# Side-chain swaps in a nanobody against an HSP90-like ATPase domain protein

The target was a histidine kinase/HSP90-like ATPase domain-containing protein from an Acidimicrobiaceae bacterium.

Target sequence: MTQTEKIQLTLPAGAQYEEVAQTTIAHLAIRRGFTLKEVEDLRLIMAETTKLLLGSSEGNESLHLSYEVSKEELKLEAHLEEFEDNPLAERDLEHFKEVVGDLLDSFVIDNGNNHICLTKLRLDKET

Starting nanobody, numbered sequentially along its chain: QVQLVESGGGLVQPGRSLRLSCAASGYDIKYAEMAWYRQAPGKQRELVASINGKDRTNYADSVKGRFTISRDNGKNTVYLQMNSLKPEDTAVYYCNVRDIDYWGQGTQVTVSS

Predicted starting complex, target first:
């Protein structure tokens, strides 16, 4: 099906809730026919995204996640709500790009690192 | 704040070439999906070309083989090389960052004798 589904989550900004984000992205990807390799990549992408955002957290924020999934792609918007402007170090940005940059088809990170928008296309290699 | 500044539009004769530029600031667009759209008077805005973060490109059928989208990450700039221009290419051309759905103000391209 070519329908686009949009799912929004708001989680407390804490490491104990990161698995909810990862399970959600994996579930949505599986439903839309992403391969097992792509699902594993999306779990890693989600983990690194939350790691980057939580690295700038003071612990009182909410983590907002918006998943937009179709059979052609998965898009994620992620940000901290109630975030004070506290930009991450260049090293943290470079780490994110090194780990997941090649796994993604596109992404944008704002200068304050409080918003990440990314896209993963579904591979149409088989059949 | 994100800003997109298009430039390079103008009046040209059919069969000639023009290169549009879209300079971005506020975000690093190195890995972004960038697109050019155009809108002729009385028509809907249409996709012309796009380039994703892995440099995969897409083109509207009407411009395939004539237009080329490219990116210069050192200048945070996207280009549209428009060759073999036709009168039907006349439009306002807009730069777009798809990942955040942000648009420039546009640049006019007019192809006329």
């Amino acid at each position: 099906m070519t329908q686009t589904e949009k799912i929004q989550l708001t989680l407390p900004a804490g490491a104990q809730y990161e698995e909810v984000a990862q399970t959600t992205i994996a579930h949505l990807a599986i439903r839309r026919g992403f391969t097992l390799k792509e699902v594993e990549d999306l779990r890693l992408i989600m983990a690194e995204t939350t790691k980057l955002l939580l690295g700038s957290s003071e612990g009182n924020e909410s983590l907002h996640l918006s998943y937009e999934v179709s059979k052609e792609e998965l898009k994620l918007e992620a940000h901290l709500e109630e975030f004070e402007d506290n930009p991450l170090a260049e090293r943290d940005l470079e780490h994110f790009k090194e780990v997941v940059g090649d796994l993604l088809d596109s992404f944008v990170i704002d200068n304050g690192n409080n918003h990440i928008c990314l896209t993963k296309l579904r591979l149409d290699k088989e059949t | 704040q994100v800003q997109l500044v298009e430039s390079g539009g103008g009046l040209v004769q059919p069969g000639r070439s023009l290169r549009l530029s879209c300079a971005a600031s506020g975000y690093d667009i190195k890995y972004a999906e960038m697109a050019w759209y155009r809108q002729a008077p009385g028509k809907q805005r249409e996709l012309v070309a796009s380039i994703n973060g892995k440099d995969r490109t897409n083109y509207a059928d009407s411009v395939k083989g004539r237009f080329t989208i490219s990116r210069d990450n050192g200048k945070n700039t996207v280009y549209l090389q428009m060759n073999s221009l036709k009168p039907e290419d006349t439009a306002v051309y807009y730069c777009n960052v798809r990942d955040i759905d942000y648009w420039g103000q546009g640049t006019q391209v007019t192809v006329s004798s």

All structures and outcomes described here were computed rather than measured.

1. The first trial combined G26->I and Y31->R in CDR1 with I100->L in CDR3. G26 had grazed target N111, Y31 had packed against target K97 and F107, and I100 against target V108 and C117. Once these swaps were in the sequence, predicted affinity was higher, and all three were carried forward. R31 kept a backbone hydrogen bond to F107 and added bonds to the backbone of target G101 and L104, while L100 touched V108 and I26 made no lasting contact. Binder E33 also gained a salt bridge to target K75. The added polar contacts may have helped, but no single swap could be credited.

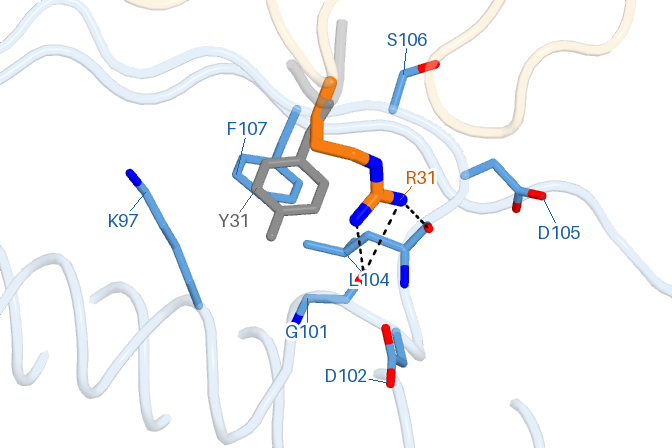
Y31->R near target K97, G101, L104 and F107, with the old side chain gray, the new one orange and the target residues blue. Each close-up shows one of several predicted models, with close polar atoms joined by dashes; the text counts only contacts that most of the models share.

2. I26->G restored glycine where isoleucine had no lasting contact with the target. With this swap, the nanobody ranked below the best design so far in predicted binding, so I26 stayed. Glycine made no steady contact either, but binder D28 lost its salt bridge to target K97, while binder Y27 settled against target V108. The effect was probably indirect, through the shape or flexibility of CDR1.

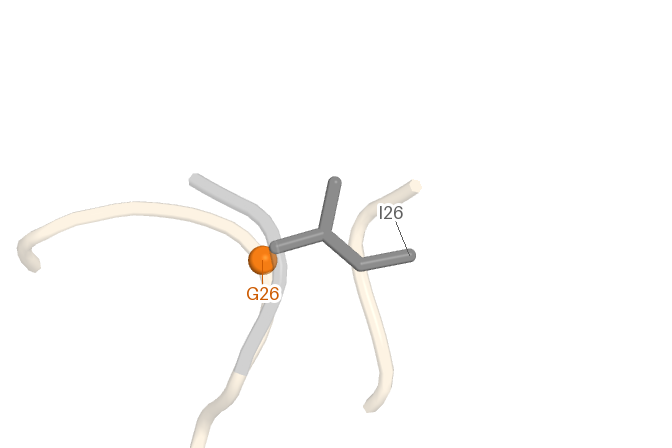
I26->G, with no target residue close enough to be drawn.

3. Y27->I replaced a CDR1 tyrosine that only brushed target I109. Next to the best design so far, the variant was predicted to bind better, and the swap was kept. I27 packed against target D110, as did binder Y102. The smaller, branched side chain may have fitted this target strand more closely than the aromatic ring had.

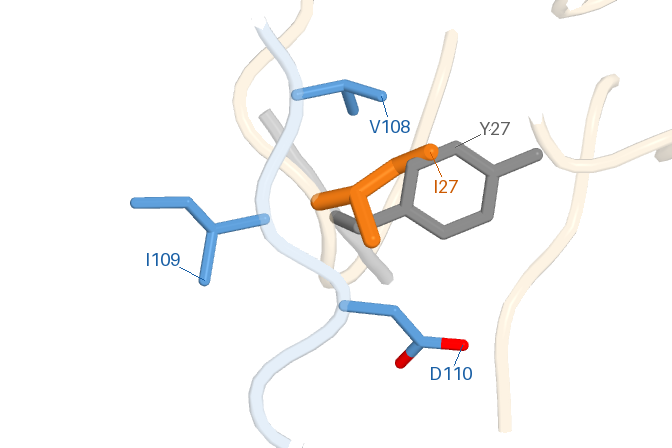
Y27->I beside target V108, I109 and D110.

4. This trial combined I27->Y, R31->Y and G53->H. I27 had rested on target D110, R31 had hydrogen-bonded to target G101, L104 and F107, and G53 in CDR2 had bonded through its backbone to target D105 and S106. The variant was predicted to bind far less avidly than the best design so far. No reliable model of the complex emerged. Histidine may have crowded the close backbone approach at position 53, although the trial did not isolate it.

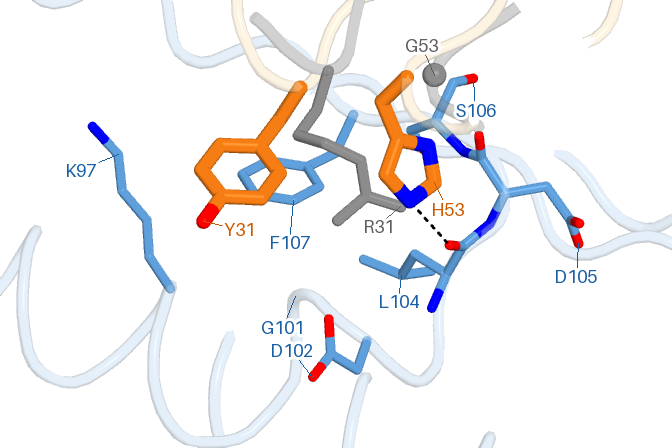
R31->Y and G53->H near target K97, D105, S106 and F107.

5. R31->Y was made alone, removing the arginine that reached the backbone of target G101 and L104. The prediction was that binding stayed about the same, and R31 was retained. Tyrosine kept the packing and backbone bond with target F107 and also lay against target K97. Its ring seemed to compensate for the lost hydrogen bonds, which made this swap alone an unlikely cause of the result in trial 4.

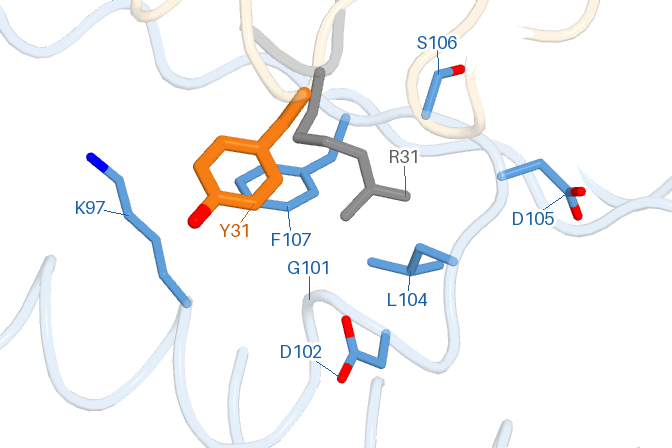
R31->Y among target K97, G101, L104 and F107.

6. I27->F and V97->Y put aromatic rings in place of binder side chains that had touched target D110 and V108, respectively. Relative to the best design so far, the variant was expected to bind far worse. It could not be placed on the target with confidence, so no contacts explained the loss. Either ring might have been too bulky for the space left by a branched aliphatic residue.

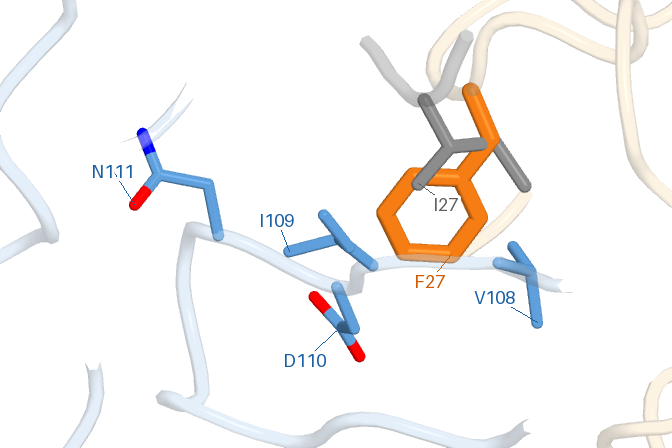
I27->F near target V108, I109, D110 and N111.

7. D28->N, R31->T and L100->I came together. D28 had formed a salt bridge with target K97, R31 had bonded to target G101, L104 and F107, and L100 by then lay against target V108, D110, H115 and C117. With these swaps in the sequence, computed affinity was lower. Neutral N28 lost the salt bridge, T31 engaged only F107, and I100 kept only V108 and C117. Any of these losses could have contributed.

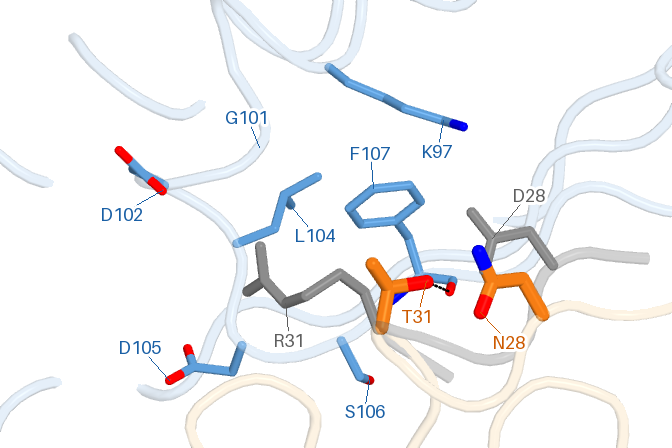
R31->T and D28->N near target K97, G101, L104 and F107.

8. The swaps were A32->V, G53->H and D99->G. A32 had shared a backbone hydrogen bond with target F107 and touched target V108, while G53 had bonded to target D105 and S106. D99 had paired with target K75 and rested on target C117. The variant ranked far below the best design so far in predicted binding, and its placement was uncertain. Added bulk against the target strand and loss of the salt bridge were both plausible causes.

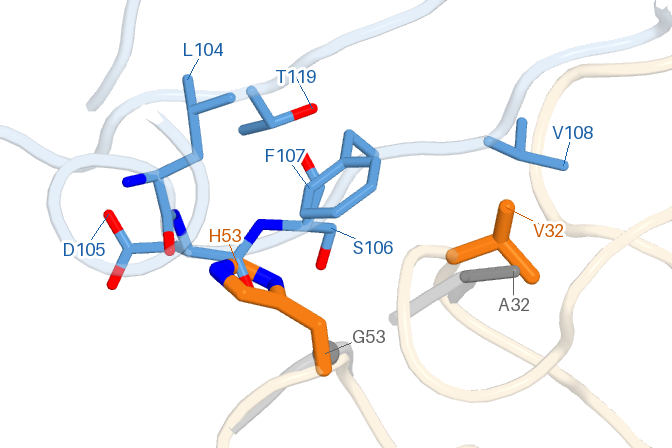
G53->H and A32->V, laid onto the earlier design's pose, near target D105, S106, F107 and V108.

9. D28->E lengthened the acid paired with target K97, and R31->L removed the side chain that bonded to target G101 and L104. Next to the best design so far, the variant was modelled as binding far worse. E28 kept the salt bridge, but L31 held only target F107. Binder K54 gained a salt bridge to target D105 while approaching the like charge of target K120, and binder I27 moved from target D110 to V108. Preserving the charge at position 28 was evidently not enough to offset the other changes.

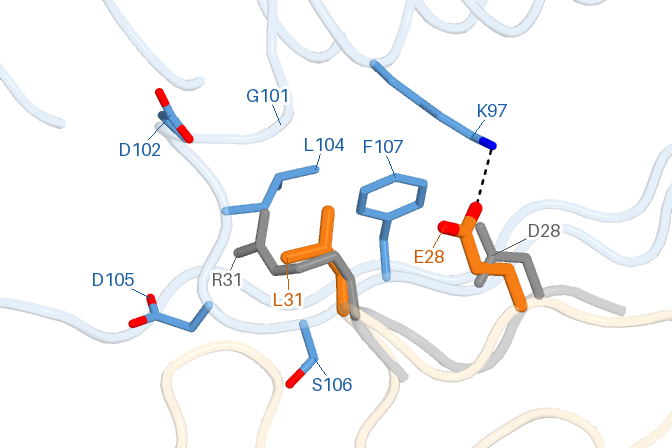
R31->L and D28->E near target K97, G101, L104 and F107.

10. R31->L alone replaced the arginine that bonded to target G101 and L104. The variant was expected to bind less avidly than the best design so far. Leucine kept the contacts with target F107 but offered neither arginine's extra hydrogen bonds nor tyrosine's packing against target K97, which probably explained the decline. The larger drop in trial 9 suggested that D28->E had carried an additional cost there.

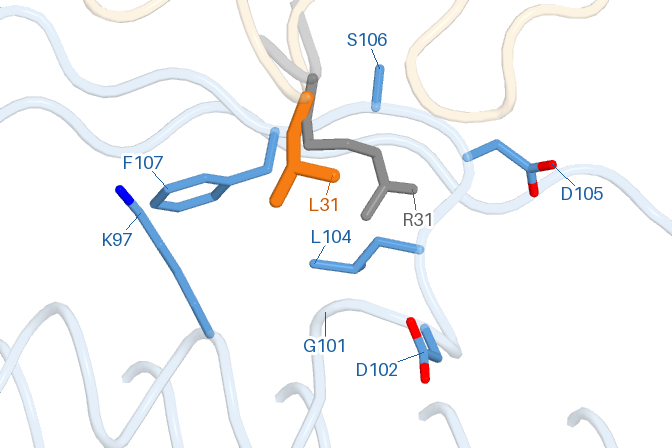
R31->L beside target G101, L104 and F107.

11. L100->P replaced the leucine lying across target V108, D110, H115 and C117. The prediction was that this weakened binding. Proline reached only V108 and C117, and binder A32, V97 and D99 also lost packing contacts. Its compact ring probably covered too little of the target's sheet, and its constrained backbone may have shifted CDR3.

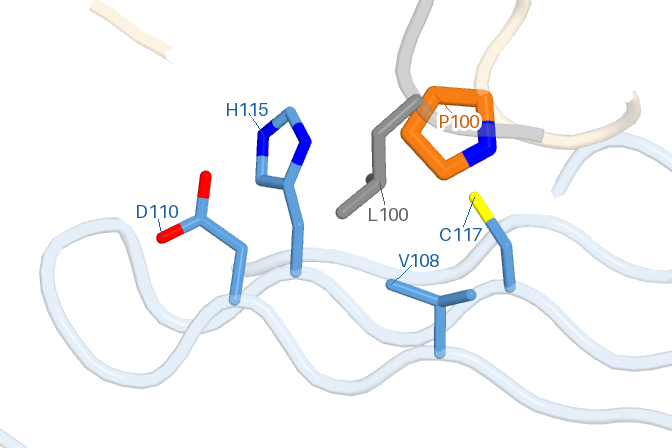
L100->P against target V108, D110, H115 and C117.

12. R31->N accompanied L100->P, changing both the arginine that reached target G101 and L104 and the leucine that spanned target V108, D110, H115 and C117. Relative to the best design so far, the pair was predicted to bind worse. N31 contacted only target F107, and P100 again missed D110 and H115. Asparagine can donate hydrogen bonds, but it was probably too short to reproduce those of arginine. Its own share of the loss was not isolated.

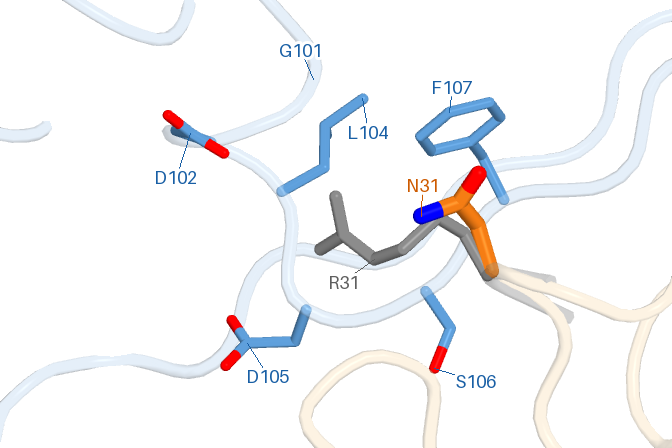
R31->N near target G101, L104 and F107.

13. I26->G was paired with L100->R. I26 had no steady partner, whereas L100 had covered target V108, D110, H115 and C117. Once both swaps were in the sequence, predicted affinity was higher, and both were carried forward. R100 packed against D110, H115 and C117 and added a salt bridge to D110. Binder I27 gained contact with target V108 as binder V97 lost it. Since I26->G alone had been unfavorable, arginine was the likelier source of the gain, with a long stem for packing and a positive tip for the target's acid.

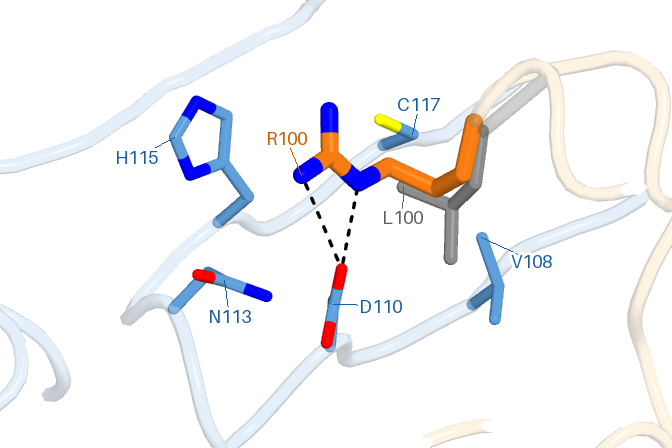
L100->R near target V108, D110, H115 and C117.

14. This trial combined A32->Y, D99->P and Y102->H. A32 had sat against target F107 and V108, D99 had engaged target K75 and C117, and Y102 had hydrogen-bonded to target D110 and N113. The variant was predicted to bind far less avidly than the best design so far. It gave no trustworthy bound arrangement, so possible crowding at position 32, the lost charge at 99 and the shorter reach at 102 could not be told apart.

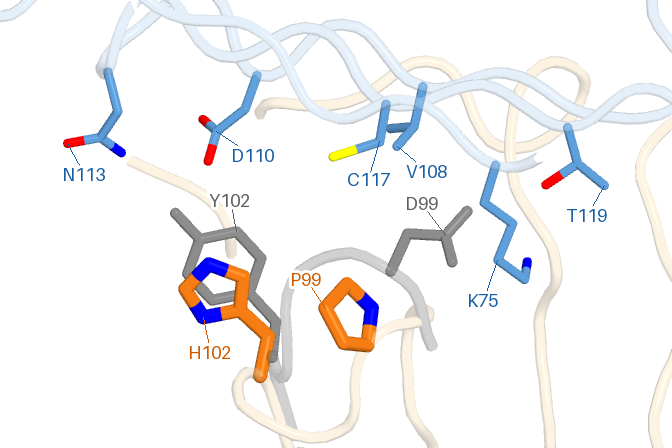
D99->P and Y102->H, laid onto the earlier design's pose, near target K75, D110, N113 and C117.

15. I27->T and G53->Y changed the isoleucine resting on target V108 and D110 and the glycine bonded to target D105 and S106. The computed effect was a large weakening of binding, and the position of the nanobody was left unresolved. Threonine offered less nonpolar surface, but tyrosine at the close backbone contact seemed the stronger suspect, given trials 4 and 8.

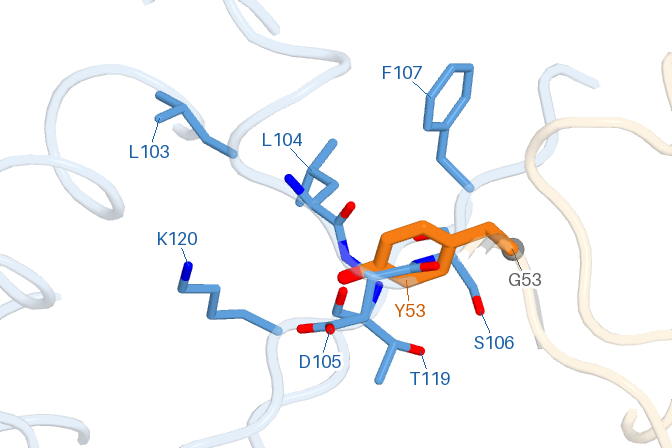
G53->Y, laid onto the earlier design's pose, near target L104, D105, S106 and K120.

16. R100->S removed the arginine that paired with target D110 and lay against target H115 and C117. Relative to the best design so far, the variant was expected to bind worse. Serine only grazed target V108 and C117. Binder D28 also lost its salt bridge to target K97, and binder Y102 its hydrogen bond to target N113. A small, neutral side chain apparently supplied neither the reach nor the charge that suited this patch.

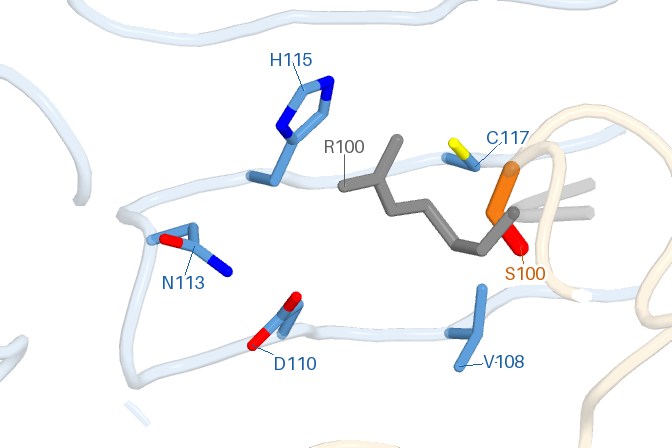
R100->S near target V108, D110, H115 and C117.

17. R31->E reversed the charge of the residue bonded to target G101 and L104, while G53->Y replaced the glycine beside target D105 and S106. With these swaps, the nanobody ranked far below the best design so far in predicted binding. No dependable complex was obtained. Glutamate could not donate arginine's hydrogen bonds to backbone carbonyls, but the bulk at position 53 might have been sufficient by itself.

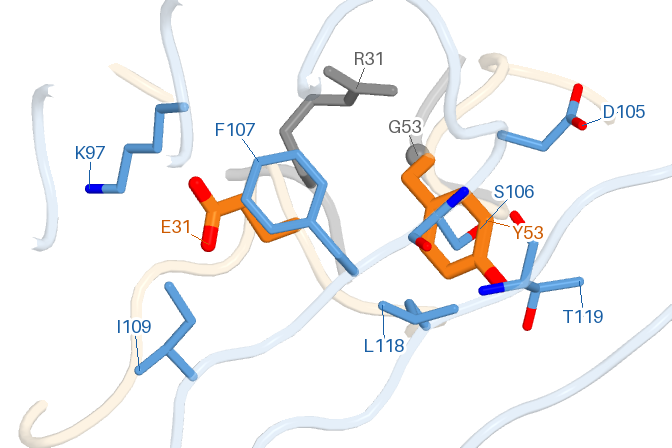
G53->Y and R31->E, laid onto the earlier design's pose, near target K97, D105, S106 and F107.

18. G53->V changed only the glycine whose backbone bonded to target D105 and S106. Next to the best design so far, the variant was predicted to bind far worse, and it found no convincing position on the target. Here the loss belonged to a single swap. Glycine probably allowed a close approach, or a backbone conformation, that valine could not, an explanation that also fitted the histidine and tyrosine variants.

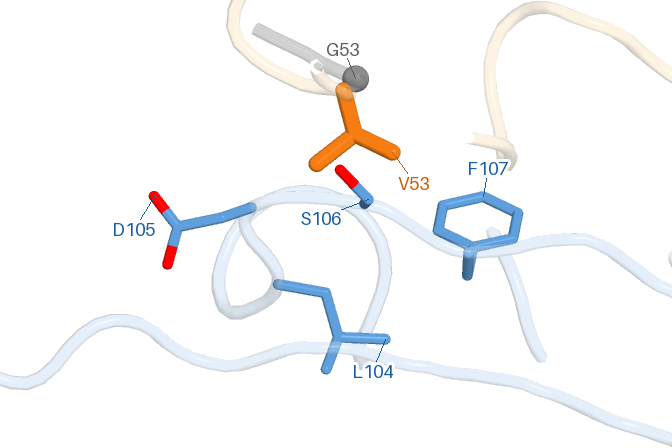
G53->V, laid onto the earlier design's pose, beside target L104, D105, S106 and F107.

19. G53->K, D99->W and R100->N were made together. G53 had bonded to target D105 and S106, while D99 and R100 had formed salt bridges with target K75 and D110, respectively. Once these swaps were in the sequence, predicted affinity was far lower, and the model was too uncertain to assign contacts. Losing the glycine could have accounted for this, although the removal of both CDR3 charges may have added to it.

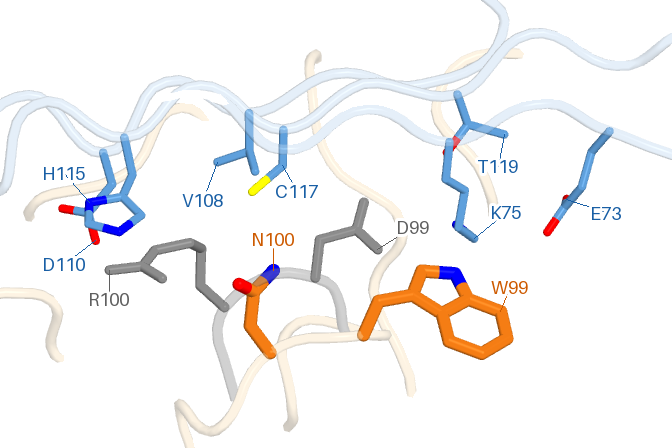
D99->W and R100->N, laid onto the earlier design's pose, near target K75, D110, H115 and C117.

The best design overall came from trial 13. It differed from the start by Y27->I, Y31->R and I100->R, with position 26 back at glycine. It was predicted to bind far better than the starting nanobody, and its interface was modelled with confidence.

Final sequence: QVQLVESGGGLVQPGRSLRLSCAASGIDIKRAEMAWYRQAPGKQRELVASINGKDRTNYADSVKGRFTISRDNGKNTVYLQMNSLKPEDTAVYYCNVRDRDYWGQGTQVTVSS

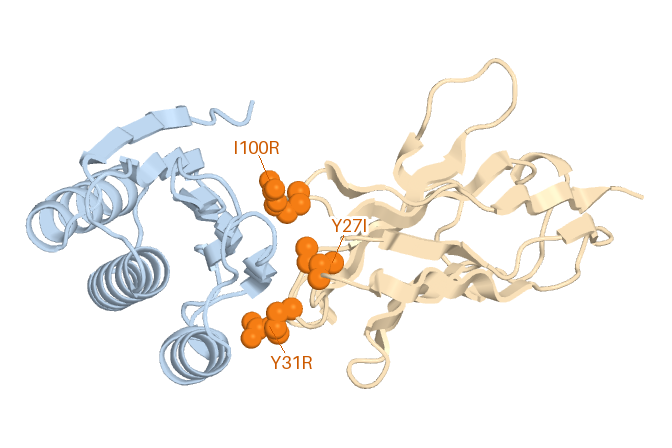
The whole final complex, with the target pale blue, the binder pale orange and the side chains that differ from the start as orange spheres.

The predictions favored a binder whose backbone lay close to the target strand at D105, S106 and F107, hydrogen-bonding through binder positions 31, 32, 53 and 54. Glycine at 53 was the clearest preference, since every variant without it fared far worse. Alanine at 32 probably suited the same close approach, though it was never changed alone. Position 31 favored a side chain that reached beyond target F107, either arginine to the backbone of target G101 and L104 or tyrosine to target K97.

Around target V108 and D110, the predictions favored isoleucine over tyrosine at binder position 27, and a long, positive arginine at 100, with binder Y102 adding hydrogen bonds. The binder acids D28, E33 and D99 complemented target K97 and K75, although their separate contributions were not established. The changes to avoid were a larger residue at 53, leucine at 31, and proline or serine at 100. On the weaker evidence of combined swaps, the predictions also disfavored added bulk at binder positions 32 and 97 and replacement of the aspartates at 28 and 99.